# Substitutions in a nanobody against a BrnT family toxin

The target is a BrnT family toxin from Mycobacteriaceae.

Target sequence: MAMIWDTDRDEHLARHGVTIAQAEEALADPDRVVFIPDYKSKSGRSIRTIGFSSSFGDVLAVFTVQFEGDVYGLTAFRADKRDRGHYIEGGY

Starting nanobody sequence: DVQLVESGGGLVQAGGSLRLSCAASGFIPNVKPEYWGRQAPGKGREWVSDIIVDIGHEYYASSVKGRFTISRDNAKNTLYLQMNNLKPEDTALYYCVKEASAGSRFQHVWGQGTQVTVSS

Predicted starting complex, target first:
Amino acid sequence: MAMIWDTDRDEHLARHGVTIAQAEEALADPDRVVFIPDYKSKSGRSIRTIGFSSSFGDVLAVFTVQFEGDVYGLTAFRADKRDRGHYIEGGY
Amino acid sequence: DVQLVESGGGLVQAGGSLRLSCAASGFIPNVKPEYWGRQAPGKGREWVSDIIVDIGHEYYASSVKGRFTISRDNAKNTLYLQMNNLKPEDTALYYCVKEASAGSRFQHVWGQGTQVTVSS
């Protein structure tokens, strides 16, 4: 499965102060915490990854979804208190 | 083929409220962002708000935060923007944008817009 960032997704992420590269750093973090599905997903198809981005300088929540055999990047933003807690304790 | 039709615009006095609707014909995946934008005369386009229904994520531009609320009625395939405490600077053509599938990608589909005019 290939990661796809749709047209204008970089503009969407920039509204949260995040670049695609920063989101991809968080997705590649060896210490990331992954929810499959994302615990807020109504469809059961969204994936939440909580990981550190060195170029962003903090923990991000990055959201992806599988759709018709591909993985799409949806959005990313600075992790909130709940997700930061998951990252800190998710080393289990 | 997806089409978007905005409605609910009009003339309103400052401090008033309007609710905009964006009705979609055709399938729009609820895992993709849906947006409200606006363009005032002589200004560039501004993204006002967006929502990703599947994960409950909402974004608001700082100029409208606390006054505007985005929402979606999935059964009616309709996106809403509730606008409260309207100001003259909110005067603009308001349009919705959604992402519809096109092959292995999603592409933006644009509505025609609905005019909001806020008088002092």
């Amino acid at each position: 499965m290939a990661m796809i960032w749709d047209t204008d997704r970089d503009e969407h992420l920039a509204r949260h102060g995040v670049t695609i590269a920063q989101a991809e750093e968080a997705l590649a973090d060896p210490d990331r915490v992954v929810f499959i599905p994302d615990y807020k997903s109504k469809s059961g198809r969204s994936i939440r990854t909580i990981g550190f981005s060195s170029s962003f300088g903090d923990v991000l929540a990055v959201f992806t979804v599988q759709f018709e055999g591909d993985v799409y990047g949806l959005t990313a933003f600075r992790a909130d208190k709940r997700d930061r807690g998951h990252y800190i304790e998710g080393g289990y | 083929d997806v089409q978007l039709v905005e409605s609910g615009g009009g003339l309103v006095q400052a401090g008033g409220s309007l609710r905009l609707s964006c009705a979609a014909s055709g399938f729009i995946p609820n895992v993709k962002p849906e947006y409200w934008g606006r363009q005032a005369p002589g200004k560039g386009r501004e993204w006002v708000s967006d929502i990703i229904v599947d994960i409950g994520h909402e974004y608001y531009a700082s100029s409208v935060k606390g006054r505007f609320t985005i929402s979606r009625d999935n059964a009616k395939n309709t996106l809403y923007l509730q606008m409260n405490n309207l100001k003259p600077e909110d005067t603009a053509l308001y349009y919705c944008v959604k992402e519809a599938s096109a092959g292995s990608r999603f592409q933006h589909v644009w509505g025609q817009g609905t005019q909001v005019t806020v008088s002092s």

All structures and effects on binding here are computed rather than measured, so they are at best reasonable guesses.

## D54F

Problem: In the binder's CDR2, D54 hydrogen-bonds to the target's S41, S43 and S46, and to the target backbone at K42 and S43. How does phenylalanine fare in its place?

Solution: Predicted binding is weaker than for the starting sequence, which remains the parent. The design has no reliable placement on the target. A phenyl ring cannot reproduce the hydrogen bonds of a carboxylate, and it is probably too bulky for this serine-rich loop.

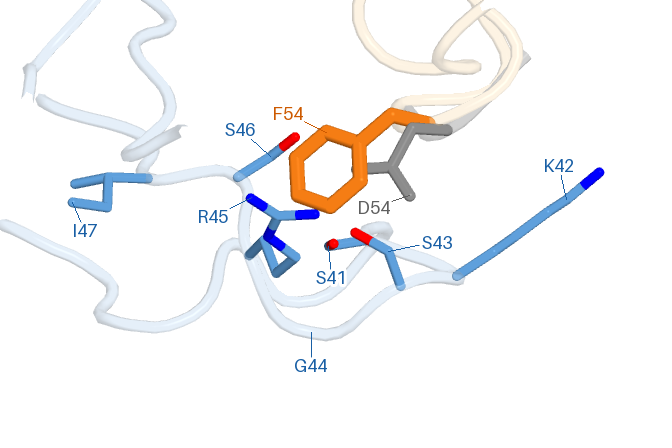
D54F is overlaid on the parent's pose, with the old side chain in gray, the new one in orange, and target residues including S41, S43 and S46 in blue. These views use one predicted model apiece and draw its polar contacts as dashes; a bond that most other predictions lack is treated as absent in the text.

## D54Y

Problem: Tyrosine carries a hydroxyl on its ring. Can it stand in for the binder's D54 among the target's S41, S43 and S46?

Solution: The substitution is predicted to be harmful, and D54 stays. No clear binding arrangement emerges. One hydroxyl at the far end of a large ring is presumably a poor replacement for two acceptor oxygens close to the backbone.

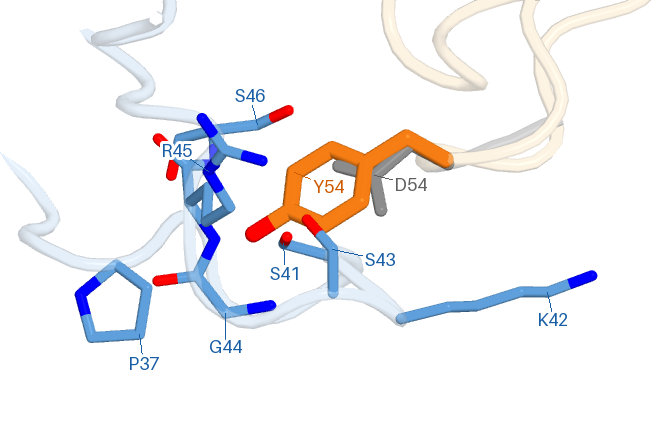
D54Y is overlaid on the parent's pose beside target residues S41, K42, S43 and S46.

## D54Q

Problem: Glutamine is polar and flexible. What happens when it takes over the binder's D54 position against the same target serines?

Solution: Predicted affinity decreases, so the parent sequence is retained. The modelled complex is too uncertain to assign contacts. Glutamine can form hydrogen bonds but is longer and neutral, so the three replacements together suggest that this loop prefers aspartate's short reach, its charge, or both.

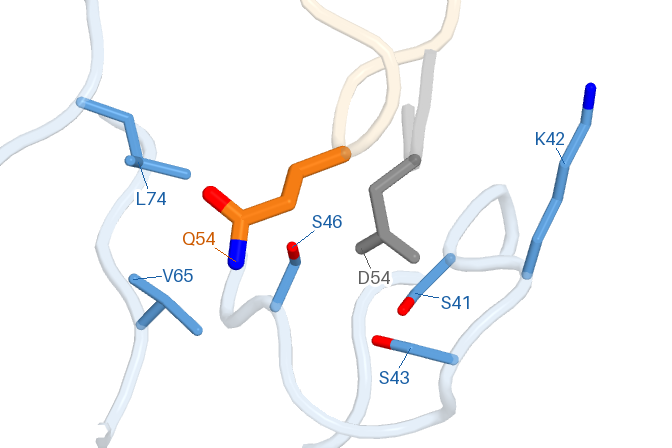
D54Q is overlaid on the parent's pose with target residues including S41, S43 and S46.

## Y59I

Problem: The binder's Y59, in CDR2, rests against R15 and H16 on a target helix. What does replacing it with isoleucine do?

Solution: Predicted binding is about the same, and the parent sequence keeps Y59. I59 touches the same two target residues, while elsewhere the binder's E99 comes near the like-charged target D8. A nonpolar surface seems sufficient at position 59, without a ring or hydroxyl.

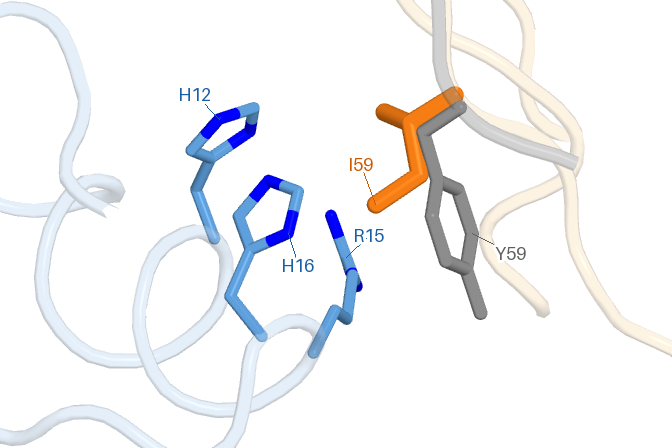
Y59I is shown with target residues H12, R15 and H16.

## D50T

Problem: D50 in the binder's CDR2 forms a salt bridge with the target's R15. How does threonine, small and polar, compare?

Solution: Predicted binding weakens, and the substitution is dropped. The nanobody's position on the target becomes uncertain. Threonine has no negative charge to offer the arginine, which is a likely reason for the loss.

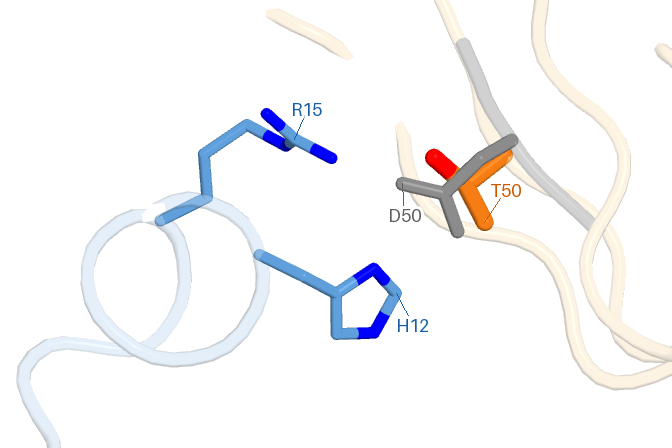
D50T is overlaid on the parent's pose near target residues H12 and R15.

## P33E

Problem: P33 in the binder's CDR1 lies against R9 and H12 of the target helix. What follows from placing glutamate near that arginine?

Solution: Predicted affinity decreases, and P33 is retained. The design yields no dependable complex in which to look for a salt bridge. The position may be a snug packing site, where stripping water from a carboxylate costs more than a nearby positive charge repays.

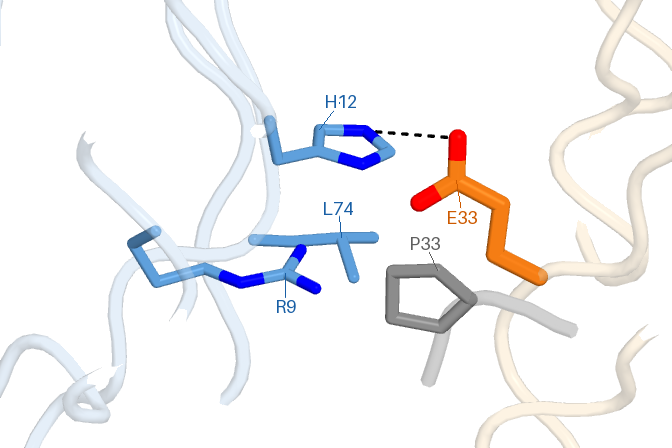
P33E is shown with target residues R9, H12 and L74.

## E99D

Problem: The binder's E99, in CDR3, makes a salt bridge with the target's R9 and sits near its like-charged D6. What is the effect of shortening it to aspartate?

Solution: The change is predicted to be harmless but brings no gain, so E99 stays. D99 remains near the target's D6 and loses the bridge, while the binder's Y59 gains a hydrogen bond to the backbone of target R15. Either the bridge contributes little or the new bond may offset its loss.

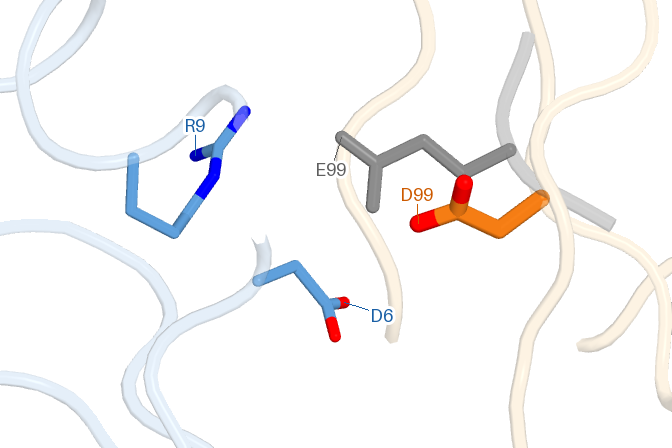
E99D is shown with target residues D6 and R9.

## E99R

Problem: The binder's E99 has both an acidic target neighbor, D6, and a basic one, R9. What if arginine reverses its charge?

Solution: Predicted binding is weaker, and the parent sequence stands. No trustworthy binding geometry is found. Since aspartate is tolerated without the salt bridge, the likelier cause is arginine's bulk or its repulsion from the target's R9.

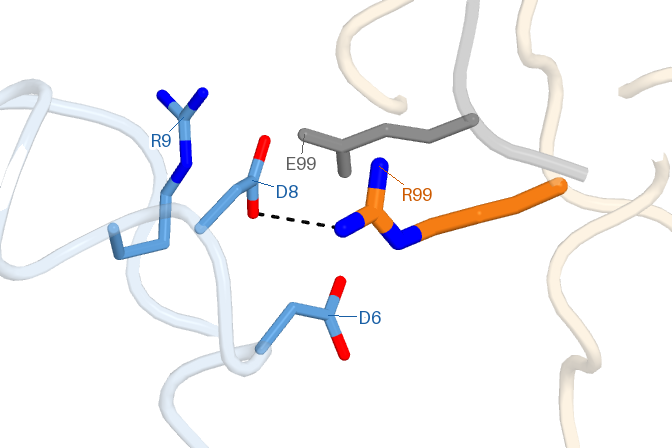
E99R is shown with target residues D6, D8 and R9.

## I55V

Problem: I55 in the binder's CDR2 contacts F63 on a target strand. Does it matter if valine trims away one carbon?

Solution: It does: the substitution is predicted to be harmful, and I55 is kept. The design fails to settle convincingly on the target. Isoleucine's extra reach may be needed to meet the aromatic ring, so even a conservative change can be costly.

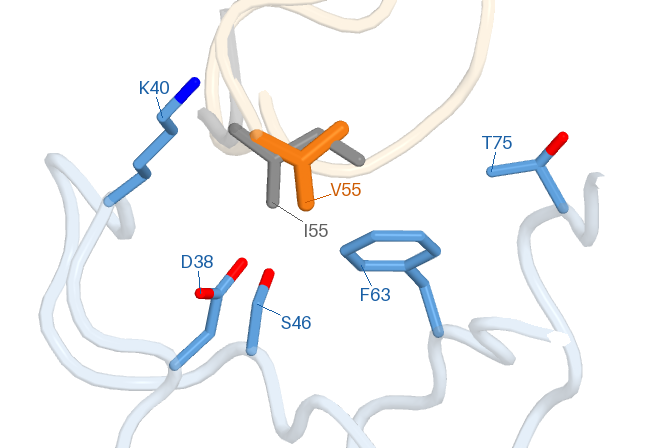
I55V is shown with target residues including D38, K40 and F63.

## F106V

Problem: The binder's F106, in CDR3, lies against the target's D6, F67 and Y72. How does valine, also hydrophobic, serve here?

Solution: Predicted affinity decreases, so F106 remains. The resulting complex is too doubtful for its contacts to be read. Valine is probably too small to cover the surface that the phenyl ring spans.

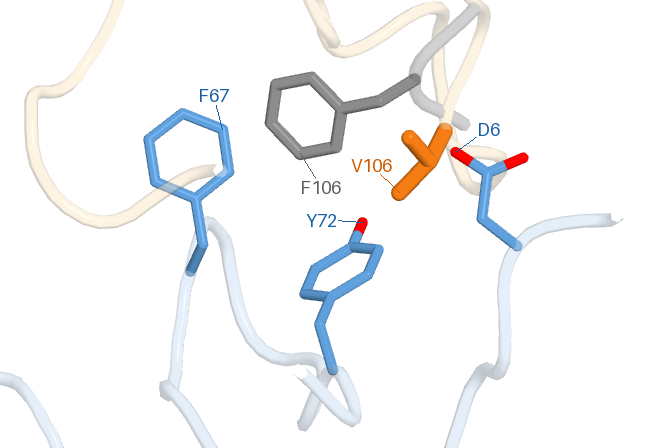
F106V is shown with target residues D6, F67 and Y72.

## D50A

Problem: Alanine reduces the binder's D50, the salt-bridge partner of target R15, to a methyl group. How does this design compare with the parent sequence?

Solution: Its predicted binding is weaker, and D50 stays. As with threonine, the docking is ambiguous. Two neutral residues of different shape both fall short, which points to the carboxylate as the useful feature.

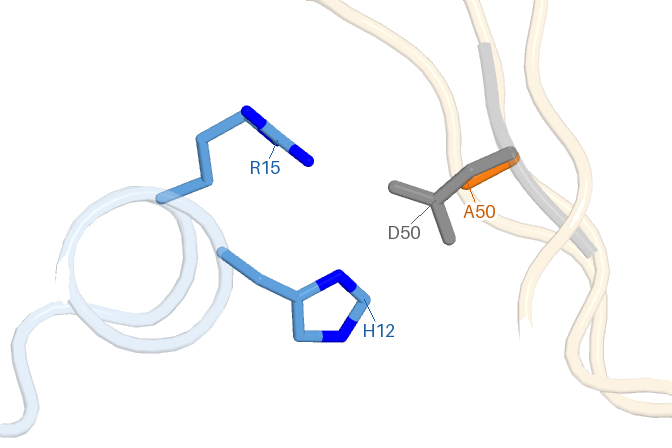
D50A is overlaid on the parent's pose near target residues H12 and R15.

## R105G

Problem: R105 in the binder's CDR3 only grazes the target's Y72. What happens when glycine removes the side chain altogether?

Solution: Predicted affinity is essentially unchanged, and the substitution is not carried forward. G105 has similarly faint contact with target Y72, and the binder's E99 comes near target D8. The arginine side chain apparently contributes little in this parent sequence.

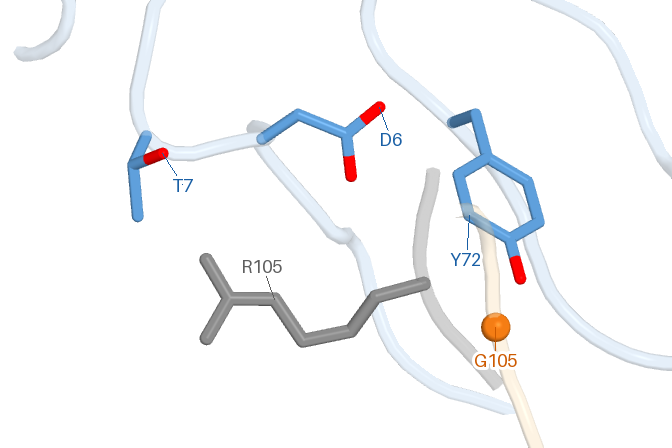
R105G is shown with target residues D6, T7 and Y72.

## S101L

Problem: S101 in the binder's CDR3 makes no consistent contact with the target. What does leucine do at this position?

Solution: Predicted binding is stronger, and this design becomes the parent sequence. L101 reaches F67 on a target strand. The gain probably comes from covering an aromatic surface with a nonpolar side chain, without giving up an existing contact.

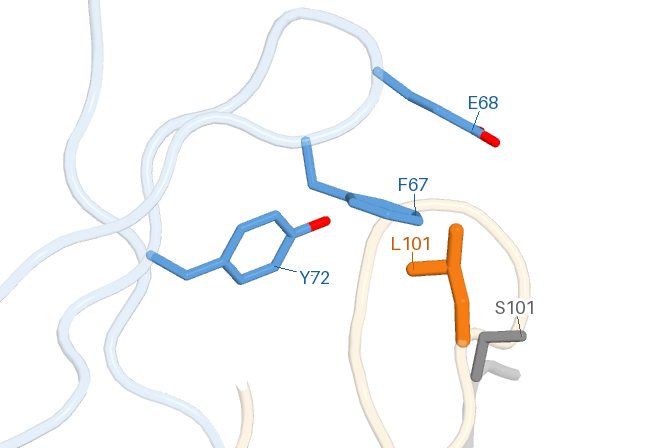
S101L is shown with target residues F67, E68 and Y72.

## P33I

Problem: With L101 in place, the binder's P33 still sits against the target's R9 and H12. How does isoleucine fare there?

Solution: Predicted affinity increases greatly, and P33I joins the parent sequence. I33 nestles against the target's H12 and L74, and the nanobody shifts its pose. The binder's N30 now touches target F67, and its Y35 both hydrogen-bonds to and leans on target R15.

In exchange, binder V31 leaves target V65, and the salt bridges from binder K32 to target D6 and from binder D50 to target R15 are lost. Given the glutamate result, nonpolar packing seems a better explanation than removal of proline alone, though the rearranged contacts may also contribute.

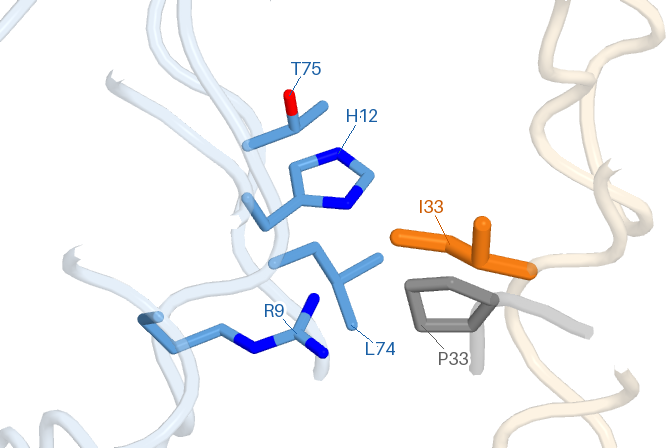
P33I is shown with target residues R9, H12, L74 and T75.

## H57E

Problem: H57 in the binder's CDR2 rests on F77 of a target strand. What is the effect of glutamate here, in the parent sequence carrying L101 and I33?

Solution: The substitution is predicted to be helpful and is carried forward. E57 forms salt bridges with the target's K40 and R48 while lying against its F63 and F77. The binder's D50 also gains a hydrogen bond to target H12. The target's acidic D80 and D83 are close to the new glutamate, but attraction to the two basic residues apparently outweighs that repulsion.

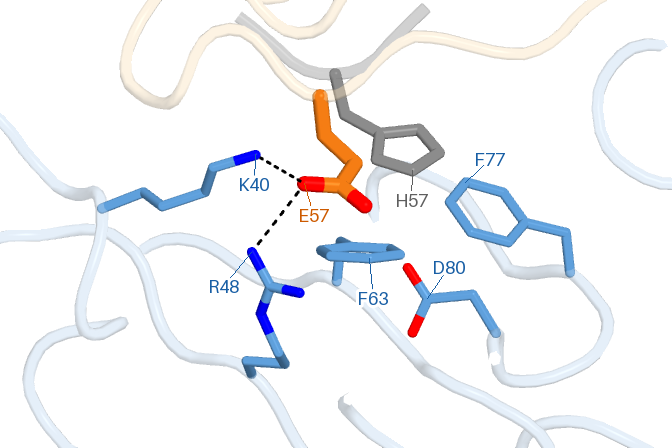
H57E is shown with target residues K40, R48, F63, F77 and D80.

## Y35K

Problem: The binder's Y35, in CDR1, lies along the target's R15 and hydrogen-bonds to it. How does lysine compare?

Solution: Predicted binding is weaker, so Y35 is kept. K35 puts a positive charge beside target R15, and the binder's D50 now touches target H12 without the hydrogen bond. Charge repulsion and the loss of tyrosine's contacts probably both contribute.

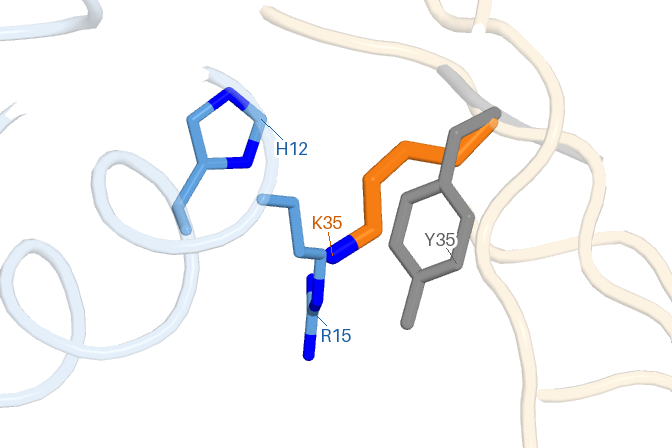
Y35K is shown with target residues H12 and R15.

## S101L, P33I and H57E together

The best design carries these three substitutions, and its predicted binding is far stronger than that of the starting nanobody.

Final sequence: DVQLVESGGGLVQAGGSLRLSCAASGFIPNVKIEYWGRQAPGKGREWVSDIIVDIGEEYYASSVKGRFTISRDNAKNTLYLQMNNLKPEDTALYYCVKEALAGSRFQHVWGQGTQVTVSS

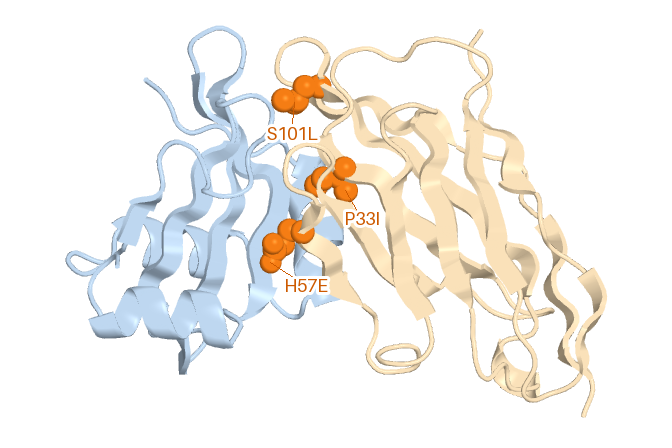
The whole final complex is shown with the target in pale blue, the binder in pale orange, and the side chains from P33I, H57E and S101L as orange spheres.

## What this target wants from a binder

The predictions favor nonpolar side chains large enough to reach the target's strands. In the final design, binder I33 meets target H12 and L74, binder I55 meets target F63 and the loop around K40, and binder L101 meets target F67 and Y72. The binder's F106 now lies against target D6, D8, R9 and L74.

They also favor well-placed polar groups on the binder: D54 for the target's serine-rich loop, E57 for its K40 and R48, and Y35 for its R15. The binder's D50, preferred over neutral replacements in the starting pose, ends up hydrogen-bonded to target H12 and H16. Binder positions 59 and 105 look more tolerant, and position 99 accepts either acid, although these were varied only before the pose shifted.

The predictions argue against positive charge at binder positions 35 and 99, both near target arginines, and against glutamate at 33. They likewise disfavor shrinking I55 or F106 to valine, removing the carboxylate of D50, or replacing D54 with a larger neutral residue.